# Editing a two-helix minibinder against a Listeria phage head-tail connector protein

The target was a phage head-tail connector protein from Listeria, a type of protein that helps join the DNA-filled head of a phage to its tail. The sequence used may be one domain of it.

Target sequence: MSIANDVQTVKTILEIEGDDQNQVLAILCSNIQKAILITVGMNVSDVFPSDLDFITQEIACSRYNQLNSEGLKLESTDVTRMDYTADIYANYRQYLIKWKTANGLGTGKLRLI

The binding site lay mostly on target helices. Its greasy centre included Ile27, Leu28, Ala35, Ile38 and Leu67, while Lys34, Arg63, Arg93 and Lys100 brought positive charge. Tyr89 offered both an aromatic ring and a hydroxyl, and a loop around Tyr84 to Asp87 exposed backbone groups.

The binder was a 79-residue minibinder made of two helices joined by a short loop. Helix 1 supplied most of the contacts, and helix 2 added a second, sparser row.

Starting binder sequence: SSSSAIERRAMNFLSILKEDMYQMVKLALELRKDEGEDVEEVEREVKEQARKQIEENAKAVLDYVREREEEEEEEEEEQ

Modelled complex:
């Protein structure tokens, strides 16, 4: 829902001027929002909860820097790339667990059955 | 700094998008397994949602690449 807000926030944090990167940032933030929705057990068509906006924005900042550093190589070892990605999401695991519980999503589909 | 550079950045971008989606799928399965469940059905649904999003991402990135390449072609043809 607030992809535009996420894009603007990322541009502010990273001091990105102009509109040349808006499309890249929008795709990036949209993907992260959908990934978070899947993680917490919601549908990718659901309205994104604003409580989690900061996660989208923080991951997007990291990924945008990675994309532009020329240091993101497809030839880099999968182990190194996977470790870096896992570290980012590990920071949010506890937030997502607490958020799911507070919002009645802690049991997923199996608890509802 | 031509179409090749744009396409290389697009491939890197697609790789980043796919990796984030797959890592979030992995986290989703861990969280839902910790809730005490045989999660084969959950795994199937989560992977299907992720595949659809990866396909949508590819379409969006291809649109981005096309727009950038059209802009470069226009700049090169201006004489």
């Amino acid at each position: 829902m607030s992809i535009a807000n996420d894009v603007q926030t990322v541009k502010t944090i990273l001091e990105i001027e102009g509109d040349d990167q808006n499309q890249v940032l929008a795709i990036l933030c949209s993907n992260i929002q959908k990934a978070i929705l899947i993680t917490v057990g919601m549908n990718v068509s659901d309205v994104f909860p604003s409580d989690l906006d900061f996660i989208t924005q923080e991951i997007a900042c990291s990924r945008y820097n990675q994309l532009n550093s020329e240091g993101l190589k497809l030839e880099s070892t999968d182990v190194t790339r996977m470790d870096y990605t896992a570290d980012i999401y590990a920071n949010y695991r506890q937030y997502l667990i607490k958020w799911k519980t507070a919002n009645g999503l802690g049991t997923g589909k199996l608890r509802l059955i | 700094s031509s179409s090749s550079a744009i396409e290389r950045r697009a491939m890197n971008f697609l790789s980043i998008l796919k990796e984030d989606m797959y890592q979030m799928v992995k986290l989703a399965l861990e969280l839902r397994k910790d809730e005490g469940e045989d999660v084969e059905e959950v795994e199937r649904e989560v992977k299907e949602q992720a595949r659809k999003q990866i396909e949508e991402n590819a379409k969006a990135v291809l649109d981005y690449v096309r727009e950038r390449e059209e802009e470069e072609e226009e700049e090169e043809e201006e004489q």

Nothing here was tested at the bench: the structures were computed, and each effect was called from how favorably a structure prediction model rated the interface. Each mutant was compared with the parent, meaning the best design up to that point.

## p.Asn12Ser

The p.Asn12Ser mutant was predicted to bind about as strongly as the parent, so the edit was not carried forward. Position 12 sat near the start of helix 1, at the margin of the site. The parent's Asn12 made only slight contact with the target's Leu67, whereas Ser12 hydrogen-bonded to the target's Glu70. Both side chains are small and polar, which may be why the exchange mattered little.

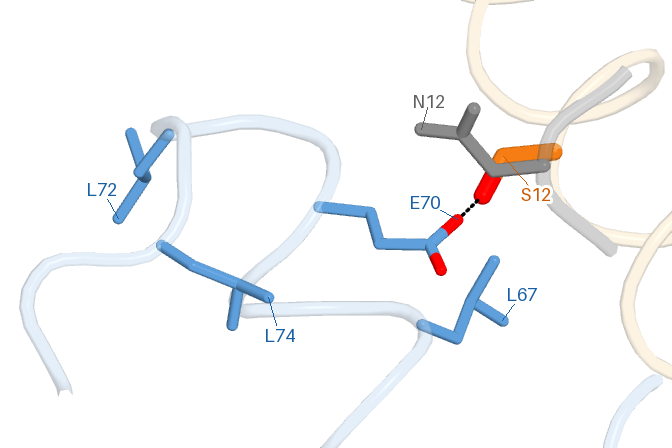
Binder edit p.Asn12Ser near target residues Leu67, Glu70, Leu72 and Leu74, with the old side chain in gray, the new one in orange and the target's residues in blue. Here and below, any dashes link polar atoms that lie close in one sampled model; the discussion ignores those that don't recur across predictions.

## p.Glu19Gln

The likely effect of p.Glu19Gln was that binding got stronger, and the mutant became the new parent. In the middle of helix 1, Glu19 had formed a salt bridge with the target's Arg81. Gln19 gave that up, lay against the target's Arg63, and hydrogen-bonded to the side chain of Gln66 and the backbone of Tyr84. Nearby, binder Gln23 gained hydrogen bonds to Arg63 and the backbone of Ala86, and binder Lys26 gained a salt bridge with Asp87. A neutral amide, which can both donate and accept hydrogen bonds, presumably suited these polar surroundings better than a carboxylate.

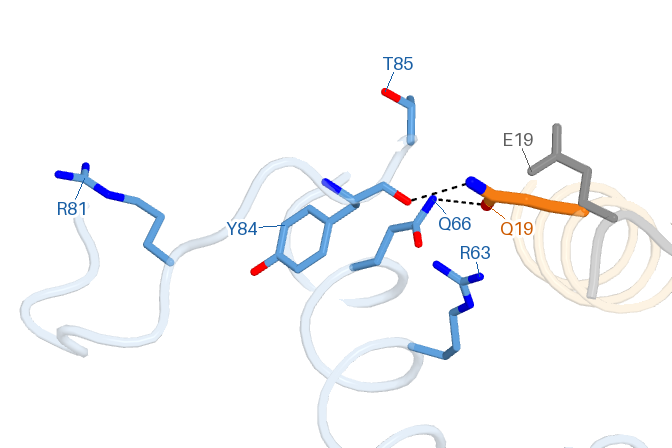
Binder edit p.Glu19Gln beside target residues Arg63, Gln66, Arg81, Tyr84 and Thr85.

## p.Met21Phe

Predicted binding to the target was what was examined for the p.Met21Phe mutant, and the result was a loss relative to the parent, which stayed in place. Met21, on the inward face of helix 1, had rested on the target's Ala35. Phe21 touched Asn31 and Ile38 instead. The contact count alone does not explain the loss; a bulky, rigid ring may simply have fitted less well than a flexible methionine.

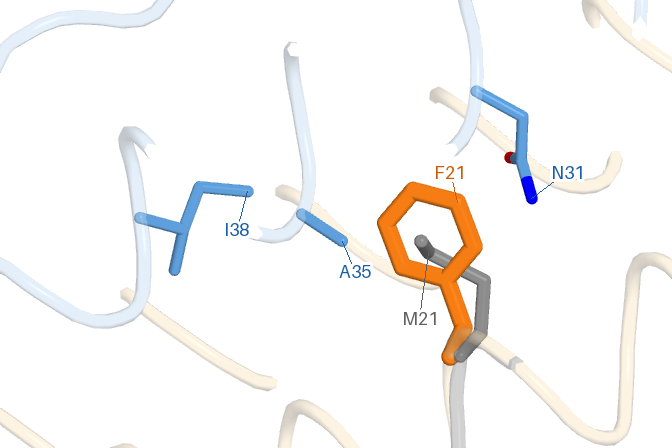
Binder edit p.Met21Phe with target residues Asn31, Ala35 and Ile38.

## p.Phe13Leu

For binding to the target, p.Phe13Leu was predicted to be beneficial, and it was carried forward. Phe13 had reached the target's Val24, Ile27, Leu28 and Leu67 from the first half of helix 1. Leu13 kept all of these except Val24. Elsewhere, a salt bridge between binder Glu56 and the target's Lys34 disappeared, while binder Glu35 gained contact with Thr107. Since the mutant did better with less contact at this position, the likeliest reading is that a smaller aliphatic side chain fitted this greasy patch more comfortably.

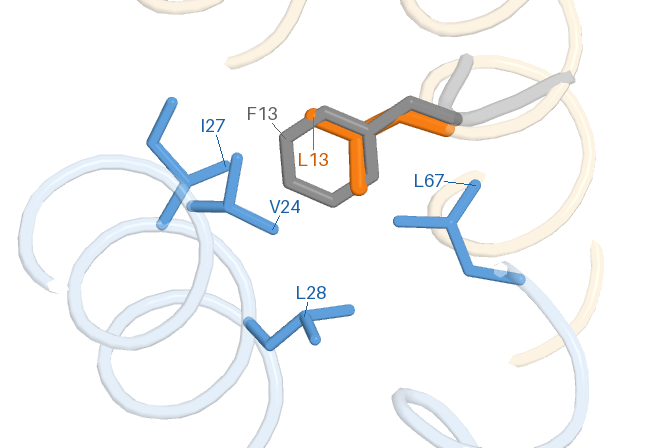
Binder edit p.Phe13Leu over target residues Val24, Ile27, Leu28 and Leu67.

## p.Leu13Gln

Computed for p.Leu13Gln: weaker binding to the target. The parent, now carrying Gln19 and Leu13, was retained. Leu13 had been nestled among the target's Ile27, Leu28 and Leu67. Gln13 lost all three and offered one hydrogen bond to the backbone of Val24. Binder Val61 picked up contact with Ile27, but binder Glu67 lost its hydrogen bond to the target's Gln23. Placing a polar amide in a nonpolar pocket probably cost more than the single hydrogen bond returned.

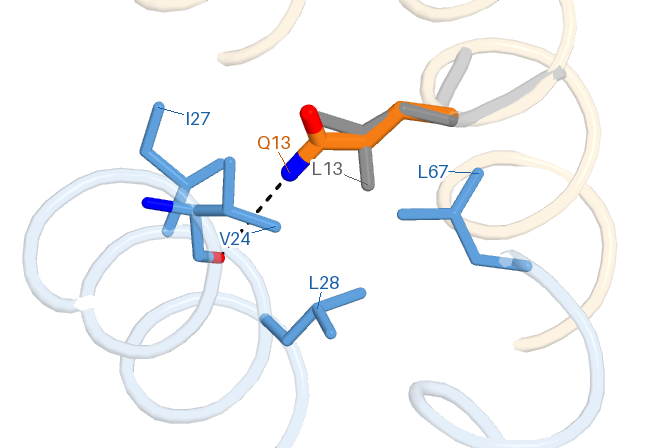
Binder edit p.Leu13Gln with target residues Val24, Ile27, Leu28 and Leu67.

## p.Arg68Pro

The p.Arg68Pro mutant was predicted to bind less strongly than the parent, and the edit was dropped. Position 68 lay in the later part of helix 2 and had no lasting contact with the target before or after the change. The recorded difference was next door, where binder Glu67 lost its hydrogen bond to the target's Gln23. Proline is a poor fit inside a helix, so a local disturbance of helix 2 is a reasonable inference.

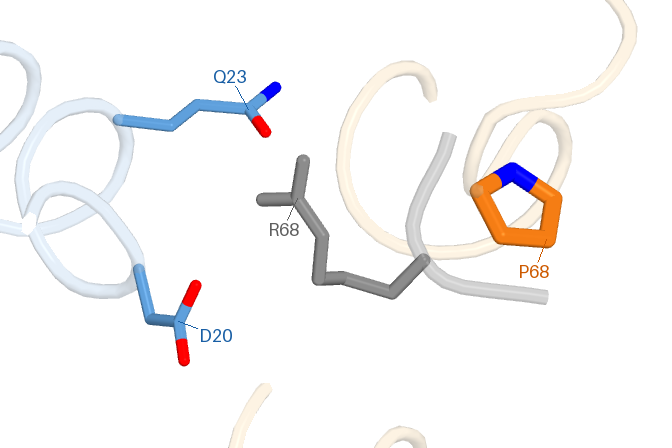
Binder edit p.Arg68Pro near target residues Asp20 and Gln23.

## p.Glu35Asp

The likely effect of p.Glu35Asp was that binding got neither stronger nor weaker, and the parent was unchanged. Glu35, in the loop between the helices, formed a salt bridge with the target's Lys100 and touched Thr107. Asp35 kept the salt bridge, and its own backbone hydrogen-bonded to Thr107. The negative charge was preserved on a side chain one carbon shorter, which fits the unchanged prediction.

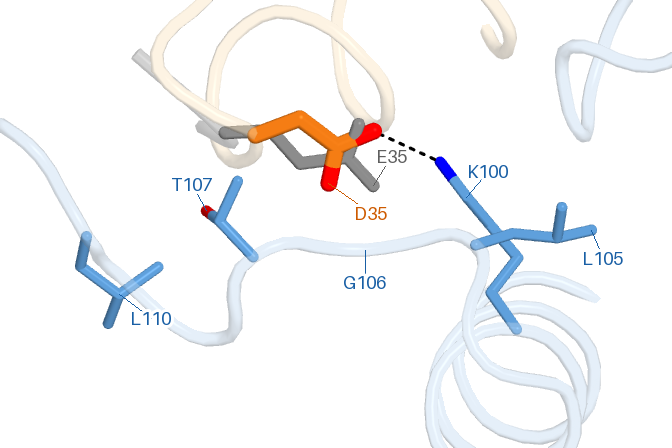
Binder edit p.Glu35Asp near target residues Lys100, Leu105, Gly106, Thr107 and Leu110.

## p.Gln19Trp

Predicted binding to the target was examined for the p.Gln19Trp mutant, and the result was a loss relative to the parent, so Gln19 remained. Gln19 had lain against the target's Arg63 and hydrogen-bonded to Gln66 and the backbone of Tyr84. Trp19 kept only a faint touch on Arg63, and binder Leu27 lost contact with Tyr89. A large, mostly nonpolar ring system could not replace the amide's hydrogen bonds, which probably accounts for much of the loss.

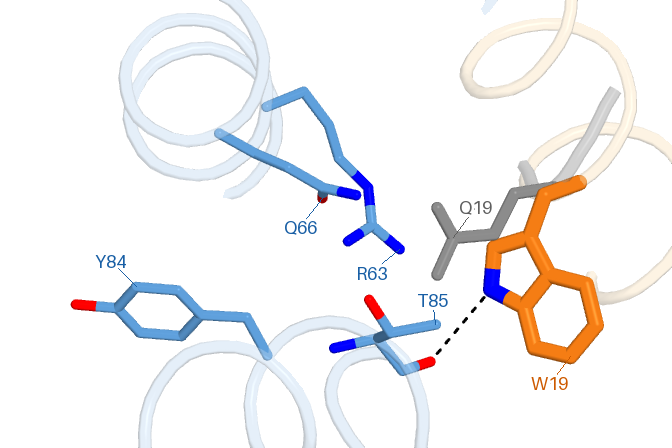
Binder edit p.Gln19Trp beside target residues Arg63, Gln66, Tyr84 and Thr85.

## p.Asn12Ser in the updated parent

For binding to the target, p.Asn12Ser was again predicted to be neutral, this time alongside Gln19 and Leu13, and it was not adopted. Asn12 and Ser12 both grazed the target's Leu67 and Glu70. Binder Leu13 lost contact with Leu67, and binder Glu35 lost contact with Thr107, without a clear penalty. One small polar residue again seemed to serve about as well as the other.

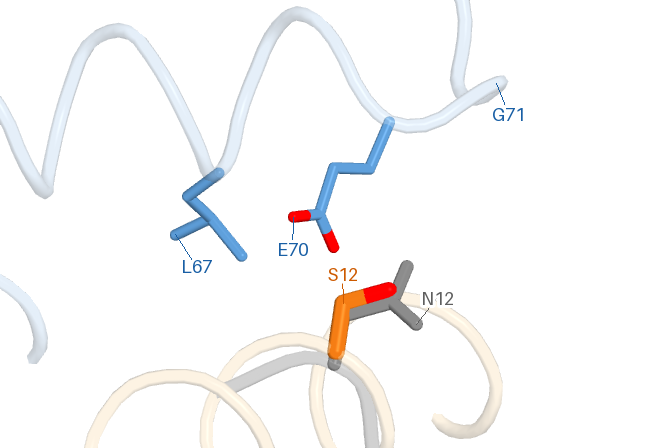
Binder edit p.Asn12Ser near target residues Leu67, Glu70 and Gly71.

## p.Met24Ile

Computed for p.Met24Ile: tighter binding to the target. This mutant became the new parent. Met24, near the middle of helix 1, had contacted the target's Ala35 and Ile38; Ile24 kept both and added Tyr89. Around it, binder Met21 gained Lys34 and Ile38, and binder Leu31 gained Leu96. In exchange, binder Gln23 lost contact with Tyr89, Glu35 with Thr107, and Val46 with Ile38. A compact, branched aliphatic side chain appears to have matched this nonpolar surface well.

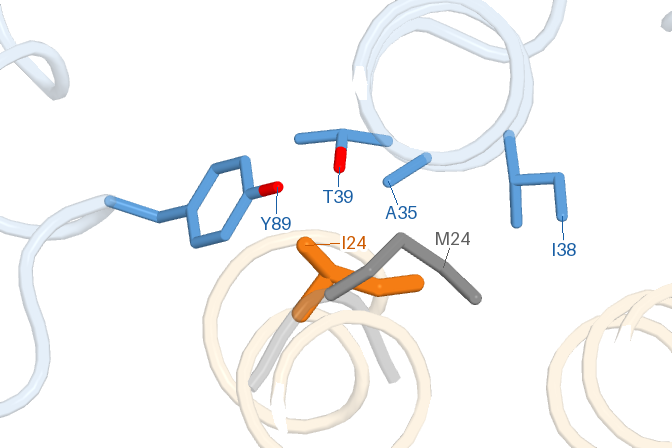
Binder edit p.Met24Ile with target residues Ala35, Ile38, Thr39 and Tyr89.

## p.Ala50Val

The p.Ala50Val mutant was predicted to bind about as strongly as the parent, which was kept. Position 50, in helix 2, only skimmed the target's Ile38, and the larger valine did no more than alanine had. The extra bulk found no additional contact, consistent with the flat result.

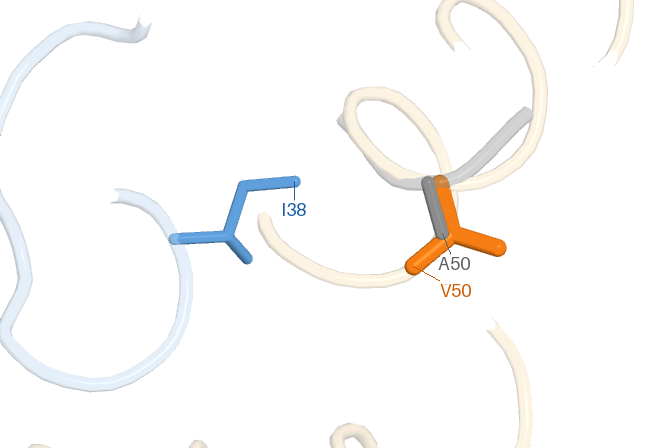
Binder edit p.Ala50Val near target residue Ile38.

## p.Glu35Met

The likely effect of p.Glu35Met was that binding stayed about the same, and the edit was left out. In this parent, Glu35 made only light contact with the target's Val40, Gly41 and Lys100. Met35 settled against Lys100, and binder Val46 regained Ile38. Methionine can lie along the carbon chain of a lysine, which may have compensated for removing a negative charge.

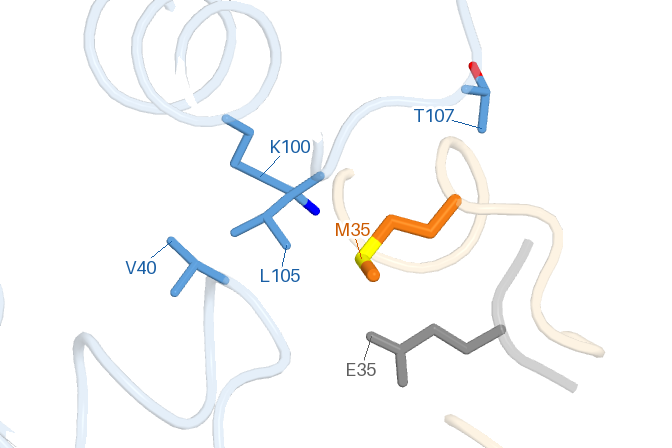
Binder edit p.Glu35Met near target residues Val40, Lys100, Leu105 and Thr107, with the old binder laid onto the new pose.

## p.Met21Thr

Predicted binding to the target was examined for the p.Met21Thr mutant, and the result was a loss relative to the parent, so Met21 stayed. Met21 had spanned the target's Lys34, Ala35 and Ile38, whereas Thr21 held no lasting contact. Binder Leu17 also lost Leu28 and its backbone hydrogen bond to Asn31, and binder Asp20 lost its hydrogen bond to Tyr89. New contacts did form: Gln19 to the backbone of Thr85, Gln23 to Tyr89, and Lys26 to Asp87. They evidently did not compensate, probably because threonine was too short and too polar to fill methionine's place.

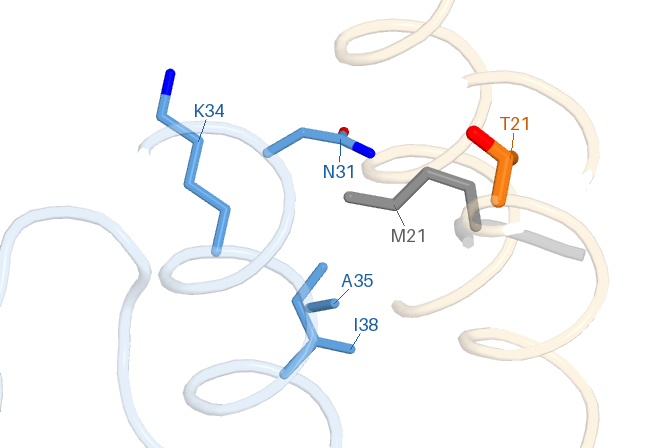
Binder edit p.Met21Thr with target residues Asn31, Lys34, Ala35 and Ile38.

## p.Glu41Ile

For binding to the target, p.Glu41Ile was predicted to be neutral, and the parent carried on. Position 41, early in helix 2, had no lasting target contact with either residue. Binder Val46 gained contact with Ile38, but this brought no clear benefit. A side chain that does not meet the target has little direct influence on binding, which fits the result.

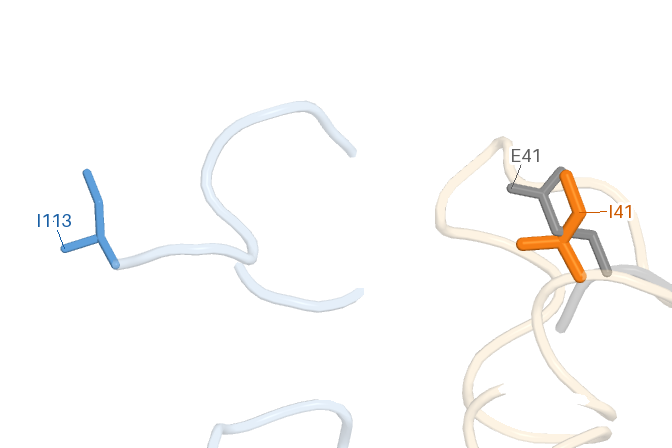
Binder edit p.Glu41Ile, with target residue Ile113 drawn.

## p.Leu17Phe

Computed for p.Leu17Phe: weaker binding to the target. The edit was not kept. Leu17 and Phe17 both touched the target's Ile27, Leu28 and Asn31, but the mutant lost the hydrogen bond from the backbone of residue 17 to Asn31. Binder Leu13 exchanged Ile27 for Val24, and Met21 lost Lys34 and Ile38. The larger aromatic ring probably crowded its neighbors.

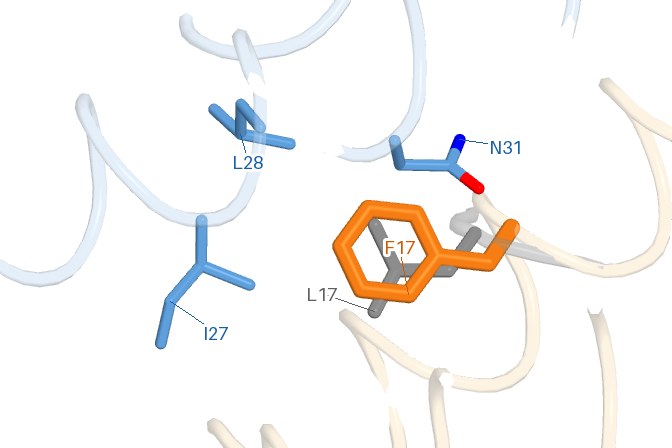
Binder edit p.Leu17Phe over target residues Ile27, Leu28 and Asn31.

## p.Ile24Gln

The p.Ile24Gln mutant was predicted to bind less strongly than the parent, and Ile24 was retained. Gln24 still met the target's Ala35 and Tyr89 and added a hydrogen bond to Thr39, but it lost Ile38. Binder Leu17 lost its backbone hydrogen bond to Asn31, Asn12 lost Glu70, and Met21 lost Lys34. Gains by binder Asp34 at Arg93, Glu35 at Thr107 and Val46 at Ile38 did not rescue the mutant. A polar amide was probably a poor substitute for an aliphatic side chain on this largely greasy surface.

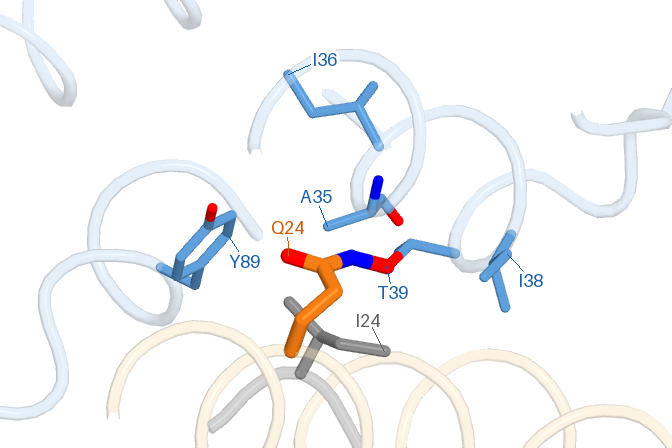
Binder edit p.Ile24Gln near target residues Ala35, Ile36, Ile38, Thr39 and Tyr89.

## p.Asp20Pro

The likely effect of p.Asp20Pro was that binding got much weaker, and the parent stood. Asp20, in the middle of helix 1, had formed a salt bridge with the target's Arg63 and a hydrogen bond to Tyr89. Pro20 still touched both residues but made neither polar interaction. Binder Met21 lost Lys34 and Ile38, and Gln23 lost its hydrogen bond to Arg63. Val46 gained Ile38 and Glu56 gained a salt bridge with Lys34, to no avail. Losing the charge and placing a proline mid-helix plausibly both contributed, and this edit cannot separate them.

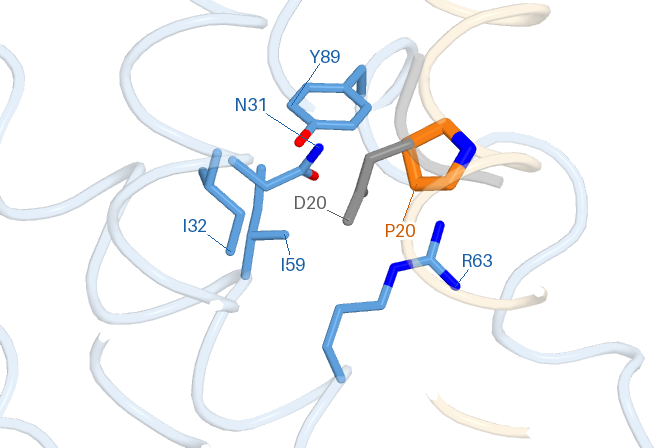
Binder edit p.Asp20Pro with target residues Asn31, Ile32, Ile59, Arg63 and Tyr89.

## p.Asn12Lys

Predicted binding to the target was examined for the p.Asn12Lys mutant, and the result was parity with the parent, which was not replaced. Asn12 had touched the target's Glu70. Lys12 reached much further: it contacted Leu67, formed a salt bridge with Glu75, and hydrogen-bonded to the backbone of Gln66, Leu67 and Ser69. The contacts alone do not explain why so many additions brought no gain.

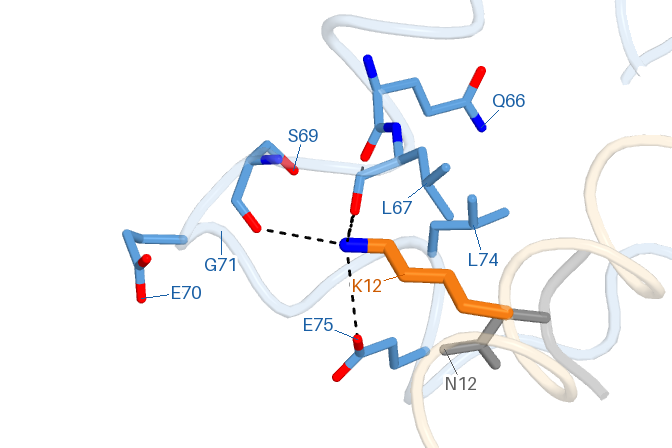
Binder edit p.Asn12Lys near target residues Gln66, Leu67, Ser69, Glu70, Gly71, Leu74 and Glu75.

## p.Ile16Val

For binding to the target, p.Ile16Val was predicted to be neutral, and the edit was not adopted. Ile16, in helix 1, had contacted the target's Arg63, Gln66 and Leu67. Val16 kept the first two and lost Leu67. Valine is only one carbon smaller and equally nonpolar, which may be why the change was tolerated.

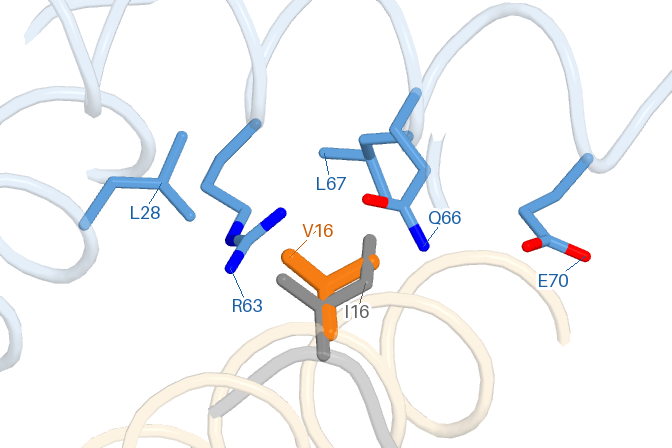
Binder edit p.Ile16Val beside target residues Leu28, Arg63, Gln66, Leu67 and Glu70.

## The final design

The best design was the parent carrying p.Phe13Leu + p.Glu19Gln + p.Met24Ile. Its predicted binding was far better than that of the starting binder, and its modelled interface was confident.

Final binder sequence: SSSSAIERRAMNLLSILKQDMYQIVKLALELRKDEGEDVEEVEREVKEQARKQIEENAKAVLDYVREREEEEEEEEEEQ

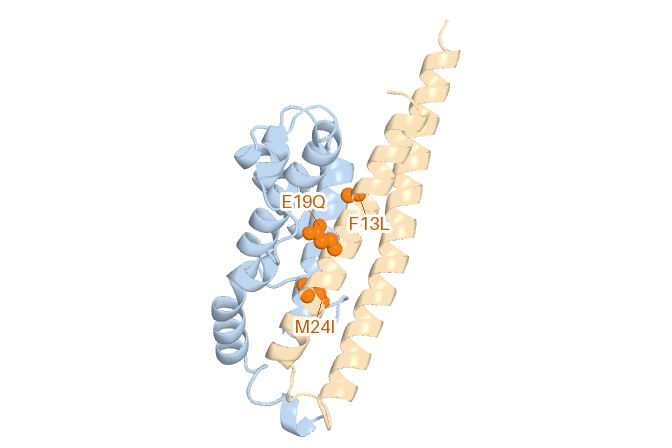
The whole final complex, with the target in pale blue, the binder in pale orange and the side chains that differ from the start as orange spheres.

## What this target wants from a binder

The predictions favored a helix that presents aliphatic side chains to the target's greasy centre. At position 13, leucine was favored over both phenylalanine and glutamine. At position 24, isoleucine was favored over methionine and glutamine. Leucine at 17 and methionine at 21 outdid the alternatives tried, phenylalanine at both and threonine at 21. Position 16 accepted either isoleucine or valine.

Alongside that strip, the predictions favored polar groups that answer the target's own. Glutamine at 19 was preferred to glutamate and tryptophan, with Gln66 and the backbone of Tyr84 within its reach. Aspartate at 20 paired with Arg63 and Tyr89, though only proline was tried in its place, so the value of its charge remains unproven.

Positions 12, 35, 41 and 50 were forgiving: the edits tried there changed little, even when they added contacts. The predictions therefore gave little reason to expect gains from new contacts at the margin.

What they disfavored was bulky rings at 17, 19 and 21, polar replacements at 13, 21 and 24, and proline within either helix. Other contacts in the final model, such as those of binder Arg9, Leu27 and Leu31, were never varied, so their importance is still an open question.